Substitutions in an antibody Fv against the RNA-binding protein KhpA

The target is KhpA from Clostridia, possibly just one domain of it: MEQLLLDIAKALVDYPDQVSVSSRMSEDGGMMVLELSVAPEDMGKVIGRNGKIARALRSVIKAASIHNSLRCTLEII

The starting binder is an antibody Fv, with heavy and light variable domains: VH: EVQLVESGGGLVQPGGSLRLSCAASGFTDDFDNAHWVRQAPGKGLEWVAGIDTDVDETYYADSVKGRFTISADTSKNTAYLQMNSLRAEDTAVYYCARVGDYSYGQFAYWGQGTLVTVSS VL: DIQMTQSPSSLSASVGDRVTITCRASQDIRHWLAWYQQKPGKAPKLLISWAVVLQSGVPSRFSGSGSGTDFTLTISSLQPEDFATYYCQQVRELPTTFGQGTKVEIK

In silico complex, binder last:
Amino acid sequence: MEQLLLDIAKALVDYPDQVSVSSRMSEDGGMMVLELSVAPEDMGKVIGRNGKIARALRSVIKAASIHNSLRCTLEII
Amino acid sequence: EVQLVESGGGLVQPGGSLRLSCAASGFTDDFDNAHWVRQAPGKGLEWVAGIDTDVDETYYADSVKGRFTISADTSKNTAYLQMNSLRAEDTAVYYCARVGDYSYGQFAYWGQGTLVTVSS
Amino acid sequence: DIQMTQSPSSLSASVGDRVTITCRASQDIRHWLAWYQQKPGKAPKLLISWAVVLQSGVPSRFSGSGSGTDFTLTISSLQPEDFATYYCQQVRELPTTFGQGTKVEIK
Repeated sequence: MEQLLLDIAKALVDYPDQVSVSSRMSEDGGMMVLELSVAPEDMGKVIGRNGKIARALRSVIKAASIHNSLRCTLEII
Repeated sequence: EVQLVESGGGLVQPGGSLRLSCAASGFTDDFDNAHWVRQAPGKGLEWVAGIDTDVDETYYADSVKGRFTISADTSKNTAYLQMNSLRAEDTAVYYCARVGDYSYGQFAYWGQGTLVTVSS
Repeated sequence: DIQMTQSPSSLSASVGDRVTITCRASQDIRHWLAWYQQKPGKAPKLLISWAVVLQSGVPSRFSGSGSGTDFTLTISSLQPEDFATYYCQQVRELPTTFGQGTKVEIK
């Protein structure tokens, strides 16, 4: 999961060496939260206009999480 | 070249209704968002309402929830703000705004505003 | 709701001065902040997105910094056209909220 998101995000941004992905459990313990960090200059490239890219990324993560029997969500920090 | 033009402002009594329009022109992208931000005379900016036509969702500030309704006609590139049960504190210049290409909630495009005055 | 507090409320400065305006969020908003300039009788103009990203057509004397709860807008050498009111805005959550504004006046 983390590597998939990392690879996609690096392809979208101008500063791929500043892309990092970490994971944590949600406060209720029911979901893994993937945290994507990019250079501030690249925030718009992973969010997209009106959130369109972020929604696409969440859809890919949701599809991959079902395949791996995981409950995952995405936060962009 | 891109332009947002508000219309429909005016003088109205407390408890009255008014409908604002925001016509967009010169944009090459689909009409997927619009927002209303108001500014009372001599005061700061207050976000009022937003619409996302891609997911058919509307959002409101608590101060206007239940009284104001945002809508859009994407075939006309136009958003609307229906304002009911108007109060004196709704007196403001109402701006139409839209997010930019690499923005989420950060408004790159603004109209020049339309004045709404709620007074007896 | 996230409250945004700007400091100072107003300032007087001369052309060529370095001007610093601060904005504090009541809770962590990461880099999800914008800065606007507004001149009397005009709509706001977006200067900076994502706390630090200068918008196209905005002079390089404008810069933004900060993350989390504390943010700064800096004008490195104030020009006559920079006398205006400046607003910060958080976009981390709805309702999106603005600071109360900082008026920059000519001395």

Residues are numbered sequentially along each chain, not by an antibody scheme. Those labelled heavy or light belong to the binder, and the rest to KhpA. All structures and binding outcomes here are computational predictions, and none comes from an assay.

The site has two chemical characters. The heavy chain meets a polar, positively charged stretch: Arg49 and Asn50 in a loop, then Lys52 and Arg55 in a helix. The light chain covers a more hydrophobic surface around Pro40, Met43 and Ile47, and reaches Glu75, Ile76 and Ile77 at the end of the sequence. Each variant is compared with the parent, meaning the best design up to that point.

We begin with light R30Y, in CDR-L1. Light Arg30 forms a salt bridge with Glu75, hydrogen bonds to the backbone of Ile76 and rests against Ile77. The variant is predicted to bind more strongly than the starting design and becomes the parent. Light Tyr30 keeps only the Ile77 contact, but light Arg92 picks up the bond to Ile76, light Trp32 reaches Ile76 too, and light Val53 meets Glu41. An aromatic ring probably suits the nonpolar Ile77, while another arginine takes over part of the polar work.

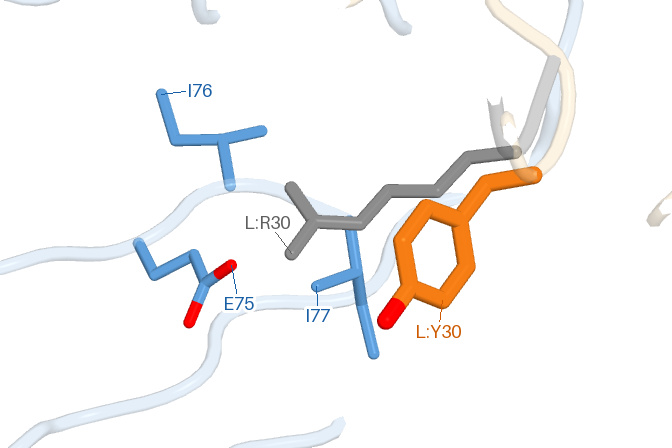
Light R30Y beside Glu75, Ile76 and Ile77, with the old side chain in gray, the new one in orange and target residues in blue. Here and below, any dashes link polar atoms that lie close in one sampled model; the text goes by what most predictions agree on, which may be fewer bonds.

Heavy D30N removes a charge from CDR-H1, where the aspartate only grazes Arg49. Introducing it keeps the predicted affinity about the same, so the parent stays. The asparagine is just as peripheral, and heavy Tyr104 loses contact with Gly51. This charge seems to contribute little.

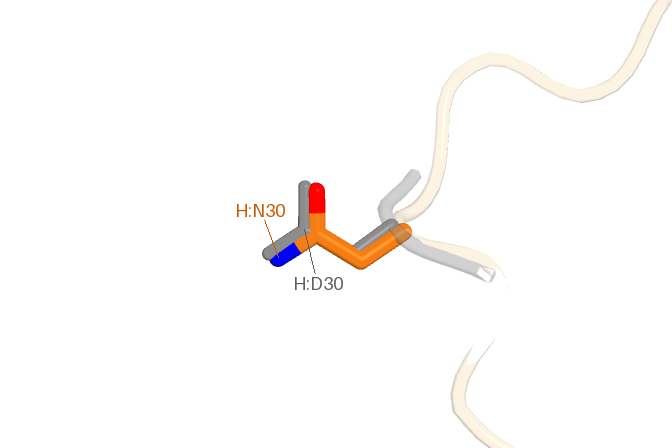
Heavy D30N, with no target residue near enough to be drawn.

Light W50L replaces a CDR-L2 tryptophan that lies against Met43 and Ile47. It pushes predicted binding sharply downward and is dropped. The variant cannot be placed on the target with confidence, so there are no new contacts to read. Leucine is hydrophobic too, but presumably too small to stand in for the broad indole ring.

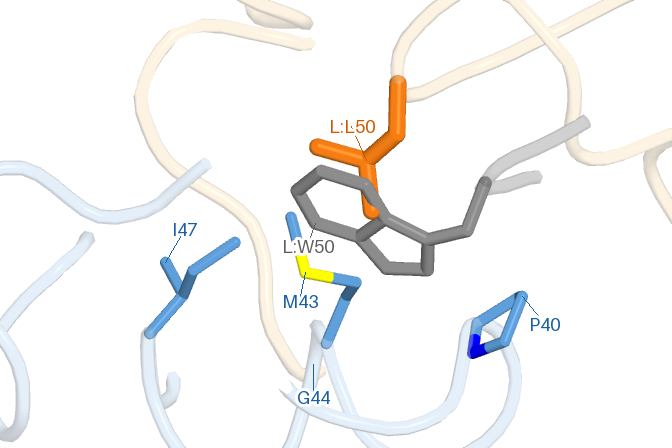
Light W50L with Pro40, Met43, Gly44 and Ile47.

Heavy D101E lengthens an acidic side chain in CDR-H3 that has little contact with Arg49 in the parent. When it is introduced, predicted binding improves, and this variant becomes the parent. Heavy Glu101 makes a backbone-to-backbone hydrogen bond with Arg49, and light His31 gains Met43, although heavy Tyr104 loses Asn50 and Gly51. Since the new bond uses the main chain, the longer side chain may help by letting the loop settle differently.

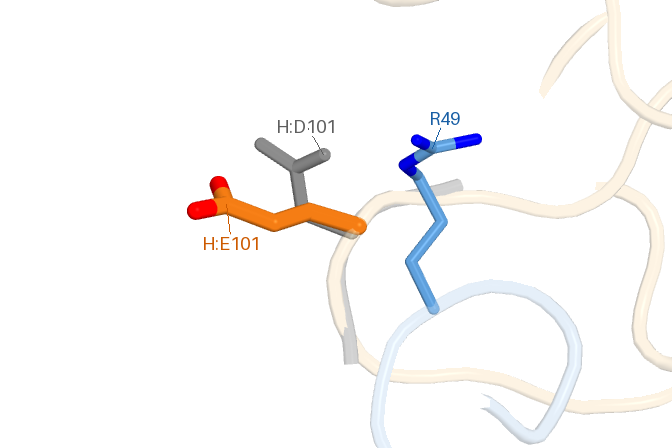
Heavy D101E next to Arg49.

Heavy N33D adds a negative charge in CDR-H1, where the asparagine sits against Asn50. In the predictions, the variant performs on par with the parent and is not kept. Heavy Asp33 forms a salt bridge with Arg49, and heavy Val99 and Tyr104 each gain a contact. However, heavy Asp54 loses its salt bridge with Lys52, heavy Asp32 its backbone bond to Asn50, and light His31 its contact with Met43. Gains and losses appear to cancel.

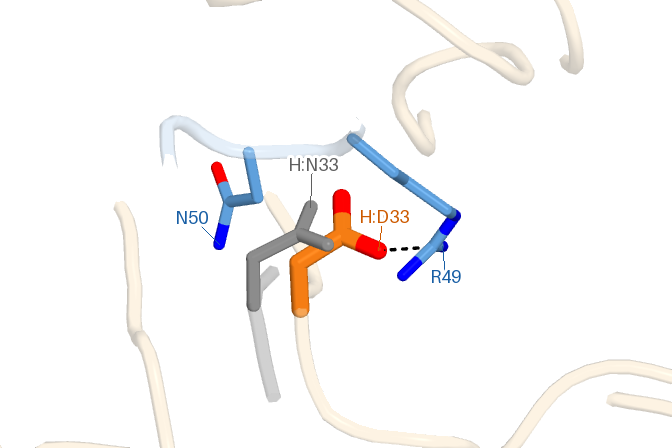
Heavy N33D with Arg49 and Asn50.

The next substitution is heavy V99H, in CDR-H3, where the valine leans on Asn50. The predicted hold on the target is tighter, making this the new parent. Heavy His99 both touches Asn50 and hydrogen bonds to it. Heavy Asp54 also bonds to Asn50, and heavy Tyr104 regains Asn50 and Gly51, while heavy Ser103 loses its backbone bond to Asn50 and light His31 leaves Met43. The larger side chain may fit better around Asn50, with or without help from its hydrogen bond.

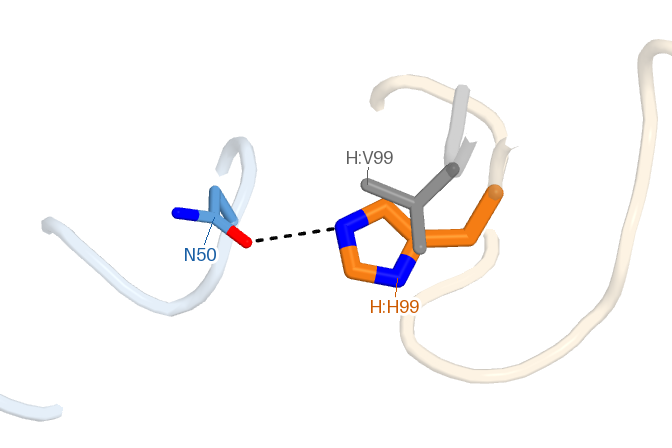
Heavy V99H next to Asn50.

Light H31Y exchanges a CDR-L1 ring that rests on Pro40 for a larger one. The variant is expected to bind about as strongly as the parent, which is retained. The tyrosine makes the same contact, suggesting that either ring covers the proline adequately.

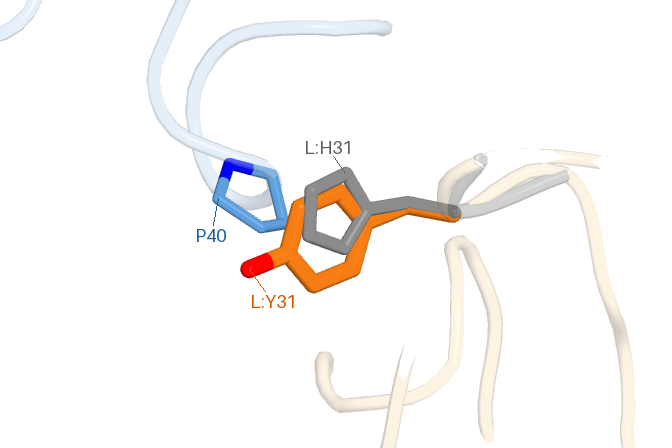
Light H31Y next to Pro40.

Light Y30V shrinks the residue that lies against Ile77. Introducing it lowers the predicted affinity, so the tyrosine stays. Valine hardly reaches Ile77, and a new contact between light His31 and Met43 does not compensate. Hydrophobicity alone seems insufficient here, as the side chain also needs reach.

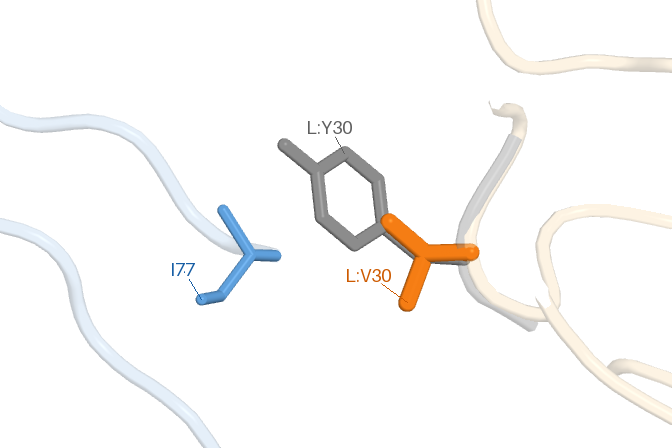
Light Y30V next to Ile77.

Heavy Y102L replaces a CDR-H3 ring that covers Gly44 with an aliphatic side chain. Predicted binding basically does not move, and the parent is unchanged. Leucine covers Gly44 as well. Glycine has no side chain and leaves the helix backbone exposed, so this contact may need only some nonpolar bulk.

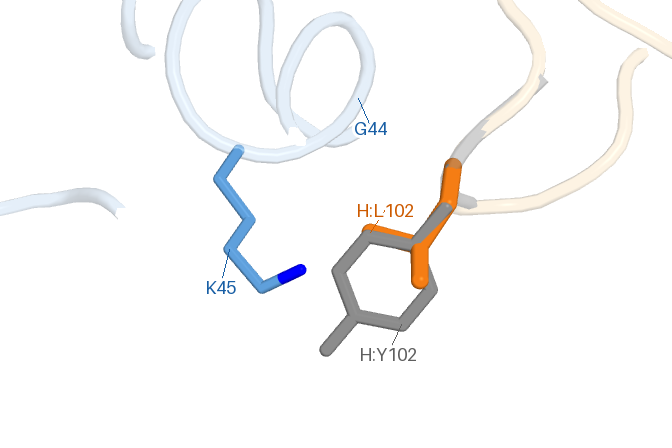
Heavy Y102L with Gly44 and Lys45.

Light W50Y puts a different aromatic residue in place of the tryptophan on Met43 and Ile47. When it is introduced, predicted binding is greatly weakened, and the substitution is discarded. Tyrosine still touches both residues, though light Arg92 loses its bond to the Ile76 backbone. These contacts do not fully explain so large a drop. Taken with the leucine variant, it suggests that tryptophan's particular size and shape matter.

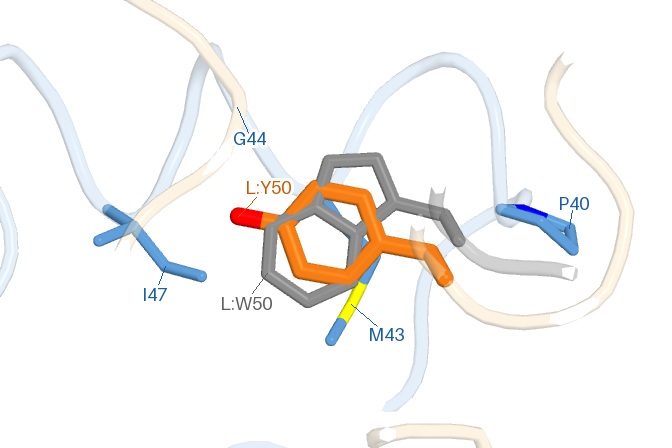
Light W50Y with Pro40, Met43, Gly44 and Ile47.

Heavy D30V makes the aspartate at the fringe of Arg49 nonpolar. The variant's computed performance matches the parent's, and it is not carried forward. Heavy Val30 makes a backbone hydrogen bond to Arg49, and light His31 gains Met43, to no evident benefit. With acid, amide and hydrocarbon faring alike, this side chain seems to matter little.

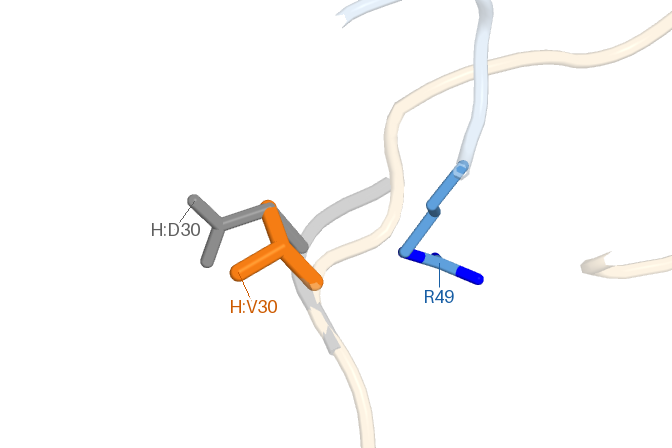
Heavy D30V next to Arg49.

Heavy H99M replaces the histidine that touches and hydrogen bonds to Asn50. The predicted hold is neither tighter nor looser, so histidine remains. Methionine keeps the packing without the hydrogen bond. Histidine's advantage over valine may therefore owe more to filling space than to that bond.

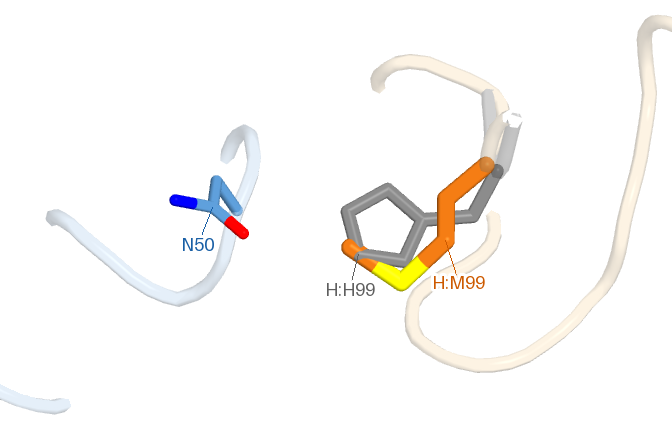
Heavy H99M next to Asn50.

Light R92Q neutralizes a CDR-L3 arginine that, in this parent, forms a salt bridge with Glu75 and bonds to the Ile76 backbone. The variant is predicted to bind less strongly than the parent and is set aside. Glutamine finds no stable partner on the target, probably because it lacks both arginine's charge and its length.

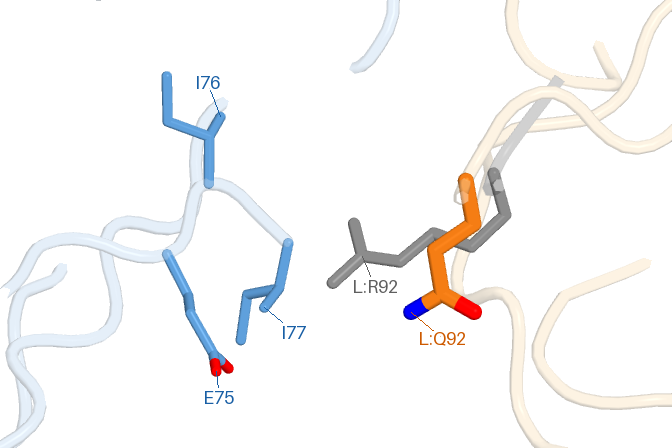
Light R92Q with Glu75, Ile76 and Ile77.

Heavy D32W puts a bulky ring in CDR-H1, where the aspartate forms salt bridges with Arg49 and Lys52, touches Asn50 and makes a backbone hydrogen bond to it. Introducing the tryptophan lowers the predicted affinity, and the parent stands. Only the backbone bond survives. A small acid likely suits this spot because it can pair with two positive side chains at once.

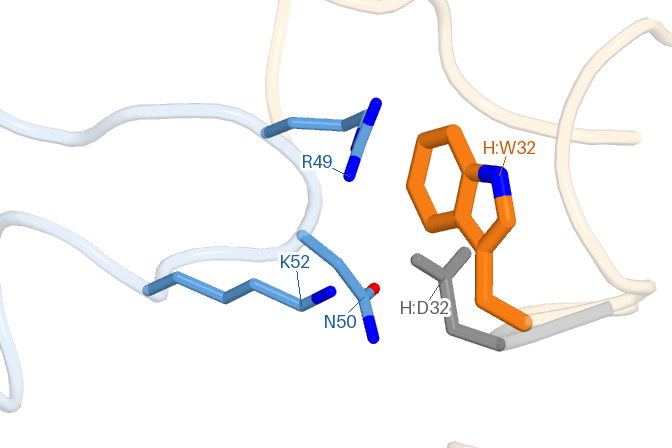
Heavy D32W with Arg49, Asn50 and Lys52.

Heavy Y102F removes the hydroxyl from the ring over Gly44. This leaves predicted binding essentially where it was, so the tyrosine is kept. Phenylalanine makes the same contact, as leucine does, which implies that neither the hydroxyl nor the ring is essential.

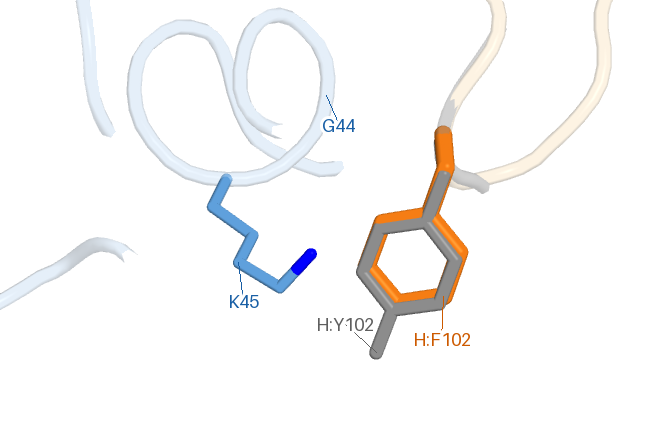
Heavy Y102F with Gly44 and Lys45.

The best design overall carries light R30Y + heavy D101E + heavy V99H. It is predicted to bind far better than the starting Fv, and its interface is modelled with confidence.

Its sequence is: VH: EVQLVESGGGLVQPGGSLRLSCAASGFTDDFDNAHWVRQAPGKGLEWVAGIDTDVDETYYADSVKGRFTISADTSKNTAYLQMNSLRAEDTAVYYCARHGEYSYGQFAYWGQGTLVTVSS VL: DIQMTQSPSSLSASVGDRVTITCRASQDIYHWLAWYQQKPGKAPKLLISWAVVLQSGVPSRFSGSGSGTDFTLTISSLQPEDFATYYCQQVRELPTTFGQGTKVEIK

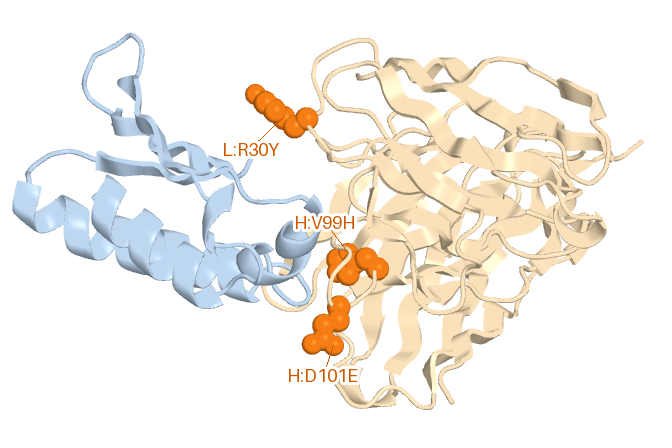
The final complex, with KhpA in pale blue, the Fv in pale orange and the side chains that differ from the start as orange spheres.

On the light chain, the predictions favor large aromatic side chains against KhpA's hydrophobic surface. Light Trp50 on Met43 and Ile47 is the most sensitive position tested, with light Trp32 covering the same patch, though untested. Light position 30 does best with tyrosine against Ile77, and light position 92 with arginine reaching Glu75 and the Ile76 backbone.

On the heavy chain, they favor acids facing the basic loop and helix: heavy Asp32 between Arg49 and Lys52, and glutamate over aspartate at heavy 101, which lies against Arg49 in the final model. Heavy Asp52 and Asp54, both untested, bond to Asn50, and the latter also pairs with Lys52 and Arg55. Heavy 99 prefers something larger than valine against Asn50, with histidine and methionine serving alike.

Heavy 30, 33 and 102 and light 31 tolerate the substitutions tried but gain nothing from them. The predictions argue against shrinking light Trp50 or Tyr30, neutralizing light Arg92, or trading the charge of heavy Asp32 for bulk. They also caution against judging a substitution by one new salt bridge or hydrogen bond, since contacts elsewhere can shift along with it.